# Substitutions in a helical minibinder against a predicted spore coat protein

A lone tyrosine stood among the aliphatic and polar side chains of the binding site, offering both a ring to pack against and a hydroxyl for hydrogen bonds. It belonged to the target, a predicted spore coat protein from Eubacteriales, or possibly one domain of it. All structures and binding outcomes here were in silico predictions, not measurements.

Target sequence: MDEKELMQDLLTSEKQVISAYSTGITETSCVNLRNTLVNNFKNAQDVQYKIFDTMRQKGWYPTKDAQATEVQQLKDQSNQMMSSLK

Starting binder, 79 residues: SIEREIDEVFEEFREEFGPDSVLVEALELRRRRARAELRVLAEAGAEPDPAVEEVLEVHVRAFRRELRRIRREIRRRRR

Modelled complex:
Amino acid sequence: MDEKELMQDLLTSEKQVISAYSTGITETSCVNLRNTLVNNFKNAQDVQYKIFDTMRQKGWYPTKDAQATEVQQLKDQSNQMMSSLK
Amino acid sequence: SIEREIDEVFEEFREEFGPDSVLVEALELRRRRARAELRVLAEAGAEPDPAVEEVLEVHVRAFRRELRRIRREIRRRRR
């Protein structure tokens, strides 16, 4: 696994951790813990962006291909959602 | 101990990728977050919020997975 693959793996797992923070922040009743989770949530988002931006600068994130695929996927999802509203 | 194993992986990581690597920085910050959460949990006492245990569990699983993958790659490169 080269550095590119390691950064992709870190990006994926950081997104997973960010999701857990969001759930924990909304469910915890301890103020001190909530504040700690909120601070760590912000840090994790900053780290996720830094990994993403580094990958873009190095050309490791396929912007053109991913962008086109994402537009088509959003278009397909939108059409499917409109159909299911009936 | 888990802490010593983690220290060994970070030393190998810095040697392989350099101390200024975003990979190294990201993992160090993830480690700091986990430590802060564990400290607050320990200070809170006997019955932590289940939401806290869930976050820590996800955190620990992700961290252990990354450590294993990085160690495997470093060992592969050095063979």

The binder met this largely helical surface mainly through its second and third helices, both of which reached target Tyr21. Each step modified the working design, meaning the best one found up to that point. Residues not labelled as the target's are the binder's.

## Step 1: glutamate 25 to tyrosine, alanine 62 to asparagine, arginine 76 to glutamate

With these three substitutions, predicted binding deteriorated sharply relative to the starting design. Glu25, in the second helix, had formed a salt bridge with target Lys50, while Ala62 and Arg76 only grazed the target. Tyrosine could not supply that charge, but the variant had no reliable modelled placement, and the blame could not be divided.

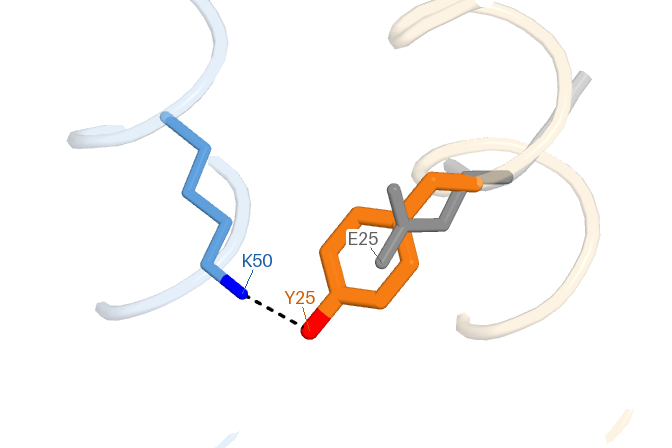
Glutamate 25 to tyrosine beside target Lys50, with the old side chain gray, the new one orange and the target blue. Dashes in these pictures mark polar contacts in a single prediction; the description keeps to bonds found in a majority of the models.

## Step 2: valine 40 to proline

The proline variant seemed, in prediction, to bind far less strongly than the working design. Val40 had rested against target Asn32, Leu33 and Thr36. No dependable complex emerged, perhaps because proline, lacking a backbone amide hydrogen, disturbed the second helix.

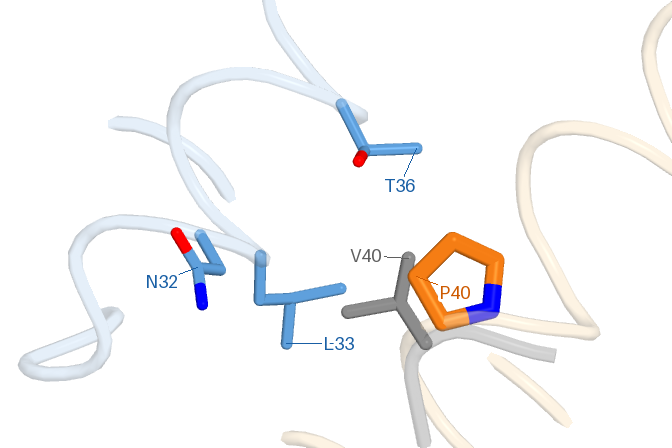
Valine 40 to proline, overlaid on the earlier design's pose, with target Asn32, Leu33 and Thr36.

## Step 3: arginine 30 to glycine

The glycine variant's modelled grip on the target loosened greatly. From the second helix, Arg30 had made a hydrogen bond to target Ser13 and a salt bridge to target Glu14. Glycine could make neither and tends to destabilize helices, which may explain why the binder's placement became uncertain.

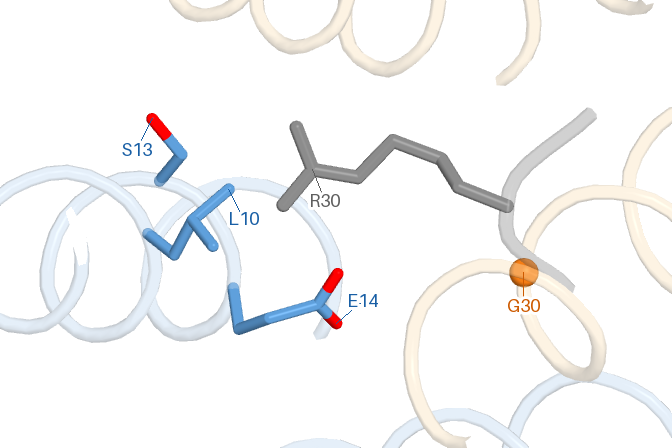
Arginine 30 to glycine, with target Leu10, Ser13 and Glu14.

## Step 4: valine 52 to alanine, glutamate 66 to glutamine, glutamate 73 to phenylalanine

For this third-helix variant, predicted affinity declined. Ala52 still touched target Leu33, Gln66 traded a like-charge approach to target Asp9 for a hydrogen bond to target Ser13, and Phe73 added target Asp2 to existing contacts with target Met1 and Leu6. These apparent gains did not explain the decline. The smaller side chain at 52, or Arg69 losing contact with target Met1, may have outweighed them.

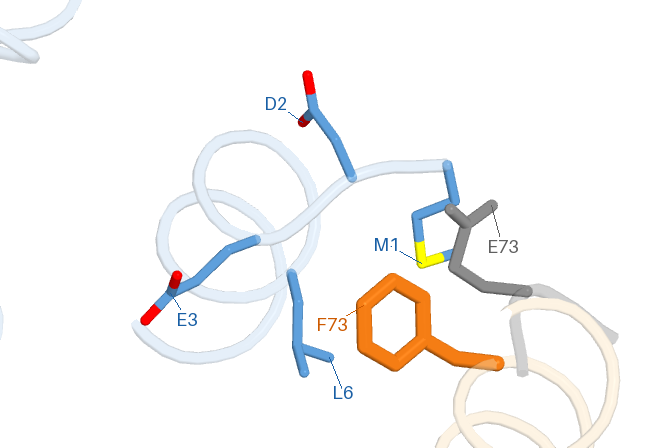
Glutamate 73 to phenylalanine, with target Met1, Asp2, Glu3 and Leu6.

## Step 5: arginine 33 to tyrosine, glutamate 66 to asparagine, arginine 69 to alanine

This variant's computed binding fell far short of the working design's. Arg33, in the second helix, had paired with target Glu14 and hydrogen bonded to target Tyr21, Asn40 and Asn43. Arg69 had paired with target Asp9, which Glu66 also touched. Removing two salt bridges to acidic residues was a plausible cause, though no trustworthy structure was available to support it.

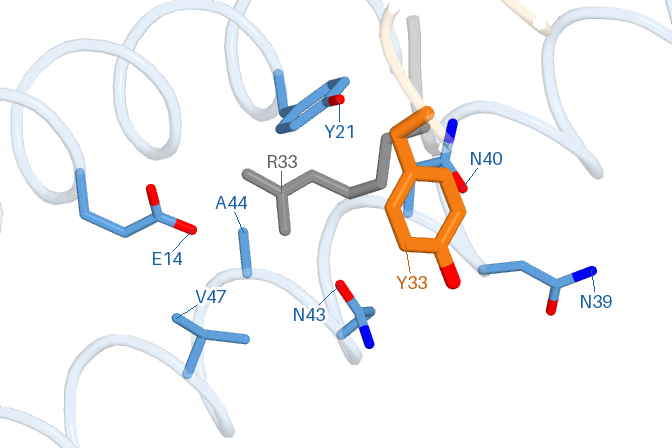
Arginine 33 to tyrosine, overlaid on the earlier design's pose, near target Glu14, Tyr21, Asn40 and Asn43.

## Step 6: arginine 30 to threonine, valine 40 to tryptophan, glutamate 73 to tryptophan

The binder was modified through a threonine and two tryptophans, and its expected affinity fell steeply. It could not be placed with confidence. Threonine lacked Arg30's charge for target Glu14, while the bulky rings may have crowded target Leu33 near position 40 or target Leu6 near position 73.

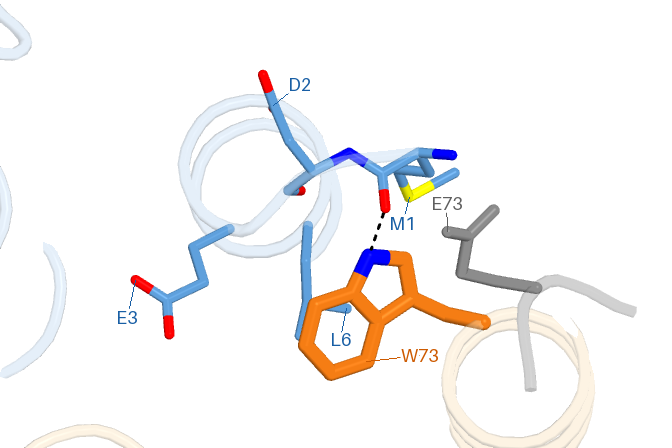
Glutamate 73 to tryptophan, with target Met1, Asp2, Glu3 and Leu6.

## Step 7: alanine 62 to tryptophan

With tryptophan at 62, predicted binding deteriorated severely. Ala62, in the third helix, had only brushed target Ser13 and Val17. The gap there was probably too small for a rigid indole ring, although the variant gave no reliable structure to inspect.

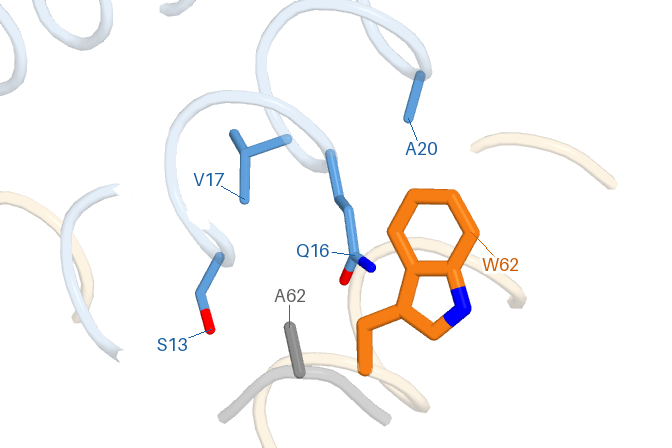
Alanine 62 to tryptophan, with target Ser13, Gln16, Val17 and Ala20.

## Step 8: glutamate 37 to threonine, alanine 62 to glutamate, glutamate 73 to tyrosine

As modelled, this variant seemed to bind more strongly than the working design. Thr37, in the second helix, kept the hydrogen bond to target Asn40 but gave up contacts with target Tyr21 and Leu37. Glu62 hydrogen bonded to target Ser13 and lay against target Gln16 and Val17, suggesting that a flexible polar chain could fit where tryptophan had not. Tyr73 covered target Met1 and Leu6 and also reached target Asp2.

No single substitution could be credited, especially as phenylalanine at 73 had touched the same residues in a variant that fared worse. All three were carried forward.

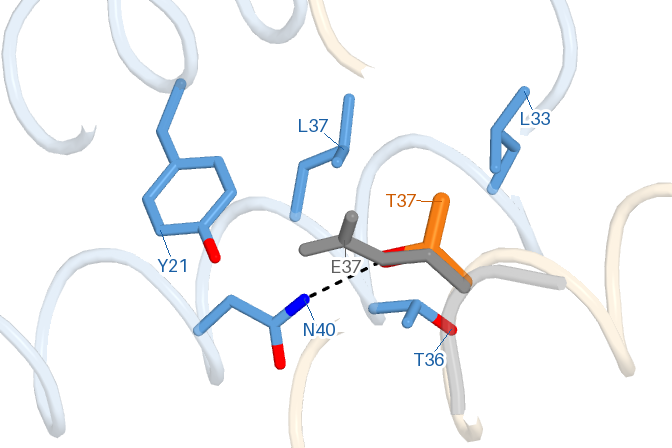
Glutamate 37 to threonine, with target Tyr21, Leu33, Thr36, Leu37 and Asn40.

## Step 9: arginine 33 to glutamate

The predicted grip of the Glu33 variant loosened relative to the new working design. Glutamate kept hydrogen bonds to target Tyr21 and Asn40, but lost the salt bridge to target Glu14 and contacts with target Asn43 and Ala44. Arginine's positive charge and reach both appeared useful here.

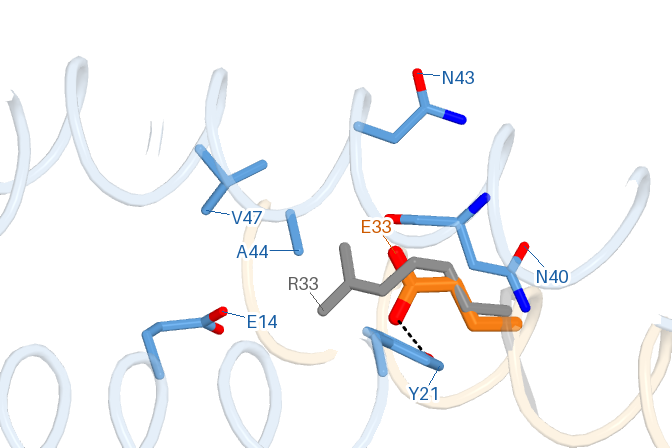
Arginine 33 to glutamate, near target Glu14, Tyr21, Asn40 and Asn43.

## Step 10: glutamate 66 to lysine

For the Lys66 variant, computed affinity declined sharply. Glu66 had lain against target Asp9, Leu10 and Ser13, so a positive charge might have relieved repulsion from the aspartate. Instead, no convincing bound arrangement was found, a result the old contacts did not explain.

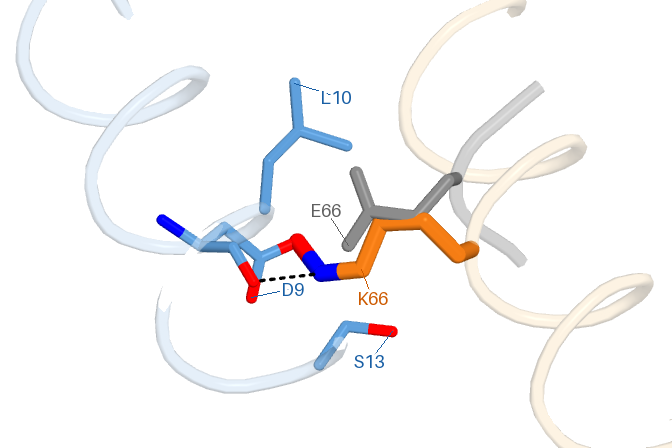
Glutamate 66 to lysine, with target Asp9, Leu10 and Ser13.

## Step 11: histidine 59 to glutamate

In predicted binding, the Glu59 variant outperformed the working design. Like histidine, this third-helix glutamate leaned on target Tyr21 and hydrogen bonded to it. Elsewhere, Leu41 gained contact with target Leu33, while Arg33 let go of target Tyr21 and Leu27 drew back from target Leu10. A carboxylate may have been the better acceptor for the tyrosine hydroxyl, though the contacts alone did not settle this. The substitution was carried forward.

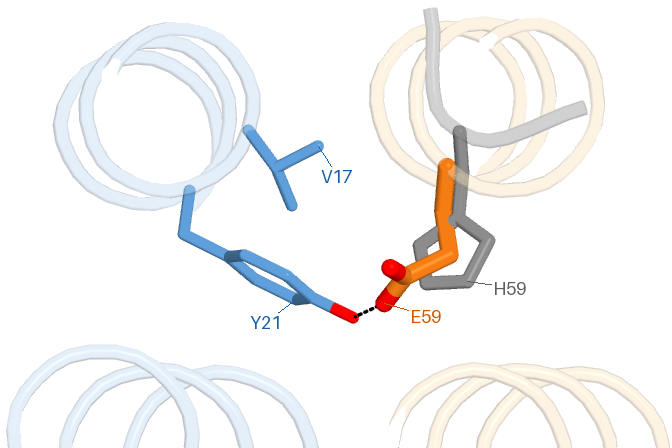
Histidine 59 to glutamate, with target Val17 and Tyr21.

## Step 12: glutamate 66 to lysine, alongside Glu59

Lysine was introduced at 66 in the updated working design, and expected affinity fell. This time it formed a salt bridge with target Asp9 and stayed against target Leu10, but no longer touched target Ser13. Pairing opposite charges was evidently not enough; one possible cost was placing lysine a helical turn from the binder's own Arg69.

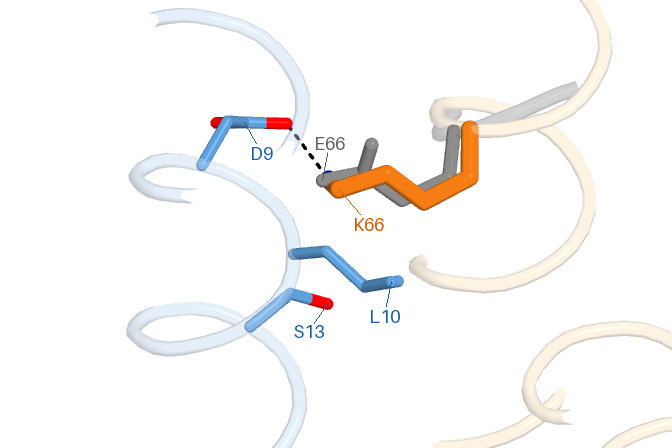
Glutamate 66 to lysine, beside target Asp9, Leu10 and Ser13.

## Step 13: aspartate 20 to threonine

With threonine at 20, modelled binding deteriorated greatly. Neither residue made a lasting target contact from this loop, and the only loss was Arg30's packing against target Ser13, which hardly explained so large a drop. Aspartate often stabilizes turns and helix starts, so it may have helped position the second helix.

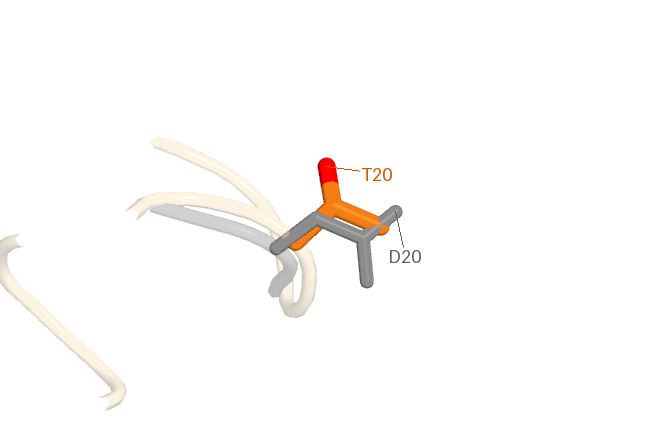
Aspartate 20 to threonine, with no target residue near enough to draw.

## Step 14: arginine 33 to glutamate, glutamate 66 to lysine, arginine 72 to alanine

This variant seemed, by prediction, to bind far less strongly than the working design. Glu33 touched target Tyr21 and Asn40 but lost the salt bridge to target Glu14, which paired with Lys66 instead. Position 72 had no stable target contact before or after. Arg30 also lost its hydrogen bond to target Ser13, and Val22 left target Met7, suggesting that relocating the positive charge had unsettled the wider interface.

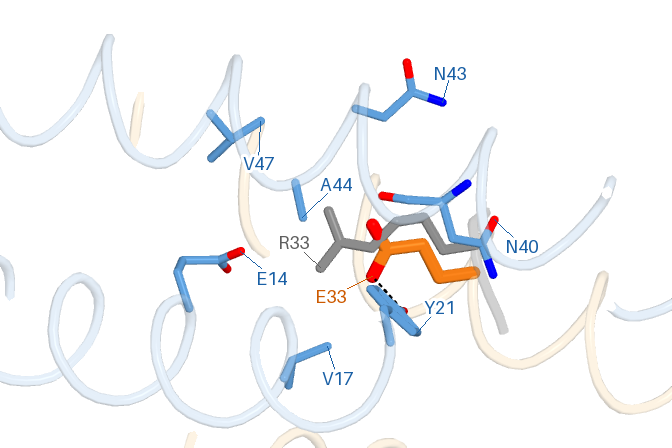
Arginine 33 to glutamate, near target Glu14, Val17, Tyr21, Asn40 and Asn43.

## Step 15: leucine 27 to arginine

The computed grip of the Arg27 variant loosened drastically. From the second helix, arginine pressed on target Leu10, which leucine had only skimmed. Meanwhile, Arg33 lost its hydrogen bond to target Asn43, and Arg30 and Glu66 stopped packing against target Ser13. A long, charged chain beside a hydrophobic residue may have displaced more useful interactions.

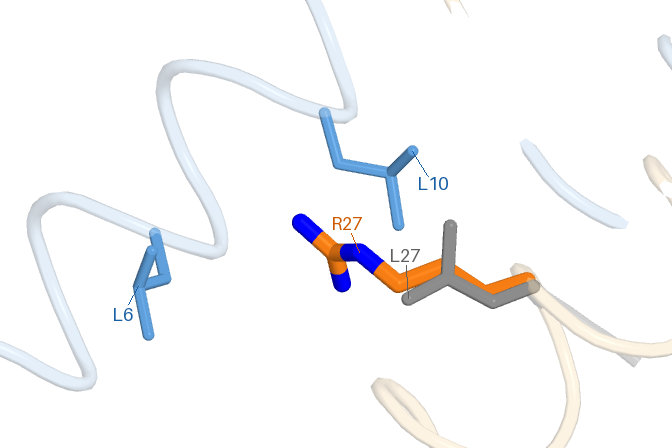
Leucine 27 to arginine, with target Leu6 and Leu10.

## Step 16: valine 40 to alanine, glutamate 59 to glutamine, glutamate 66 to glutamine

For this variant, predicted affinity declined steeply. Ala40 retained target Leu33 and Thr36 but lost target Asn32. Gln59 still hydrogen bonded to target Tyr21, and Gln66 bonded to target Asp9 while leaving target Ser13. Thinner packing or the removal of negative charges could have mattered, but these effects were not separable.

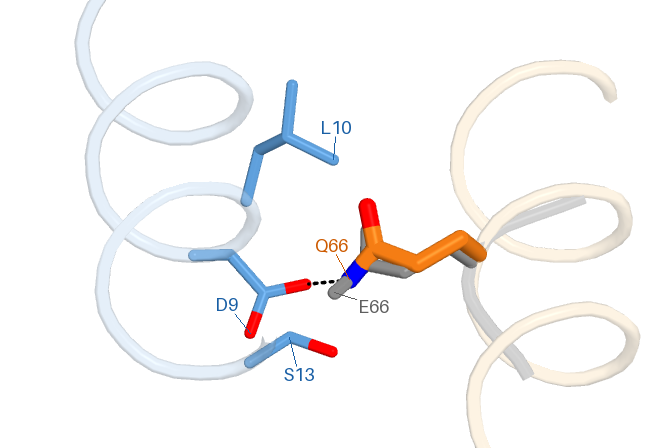
Glutamate 66 to glutamine, with target Asp9, Leu10 and Ser13.

## Step 17: leucine 23 to aspartate

In modelled binding, the Asp23 variant underperformed the working design by a wide margin. Leu23, early in the second helix, had nestled against target Met7 and Leu10, whereas aspartate reached only the latter. Packing was also lost between Val22 and target Lys50, and between Arg30 and target Ser13. Putting a carboxylate on this hydrophobic patch was probably costly.

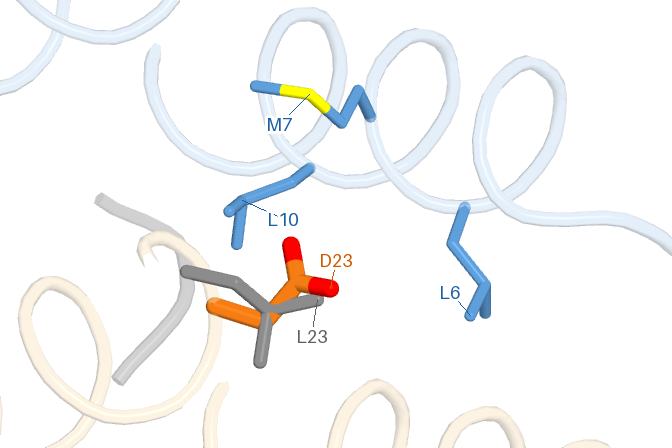
Leucine 23 to aspartate, with target Leu6, Met7 and Leu10.

## The resulting design

The best design was the one from step 11, with far better predicted binding than the start and a confidently modelled interface. It carried glutamate 37 to threonine, histidine 59 to glutamate, alanine 62 to glutamate and glutamate 73 to tyrosine.

Final binder: SIEREIDEVFEEFREEFGPDSVLVEALELRRRRARATLRVLAEAGAEPDPAVEEVLEVEVREFRRELRRIRRYIRRRRR

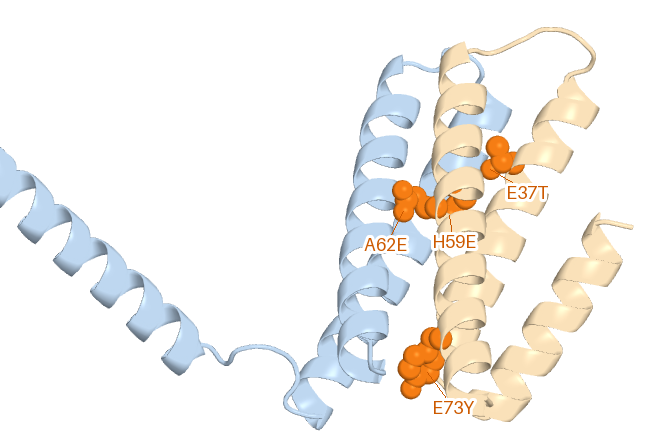
The final complex, with the target pale blue, the binder pale orange and side chains that differ from the start as orange spheres.

## What this target wanted from a binder

The predictions favored a polar center, with Arg30 and Arg33 paired to target Glu14 and Glu59 hydrogen bonded to target Tyr21. They favored hydrophobic side chains on either side: Leu23 against target Met7 and Leu10, and medium-sized Val40 against target Leu33. Thr37 at target Asn40, Glu62 at target Ser13 and Tyr73 over the target's amino terminus were supported only as a group. Salt bridges from Glu25 to target Lys50 and Arg69 to target Asp9, and packing by Val22, Val52, Val55 and Val58, also lined the interface but were never tested singly.

The predictions disfavored removing the central arginines, introducing charge at 23 or 27, and placing proline at 40 or tryptophan at 62. They also favored keeping two residues that looked easy to replace: Asp20 over threonine, although it made no lasting target contact, and Glu66 over lysine, although it sat beside target Asp9.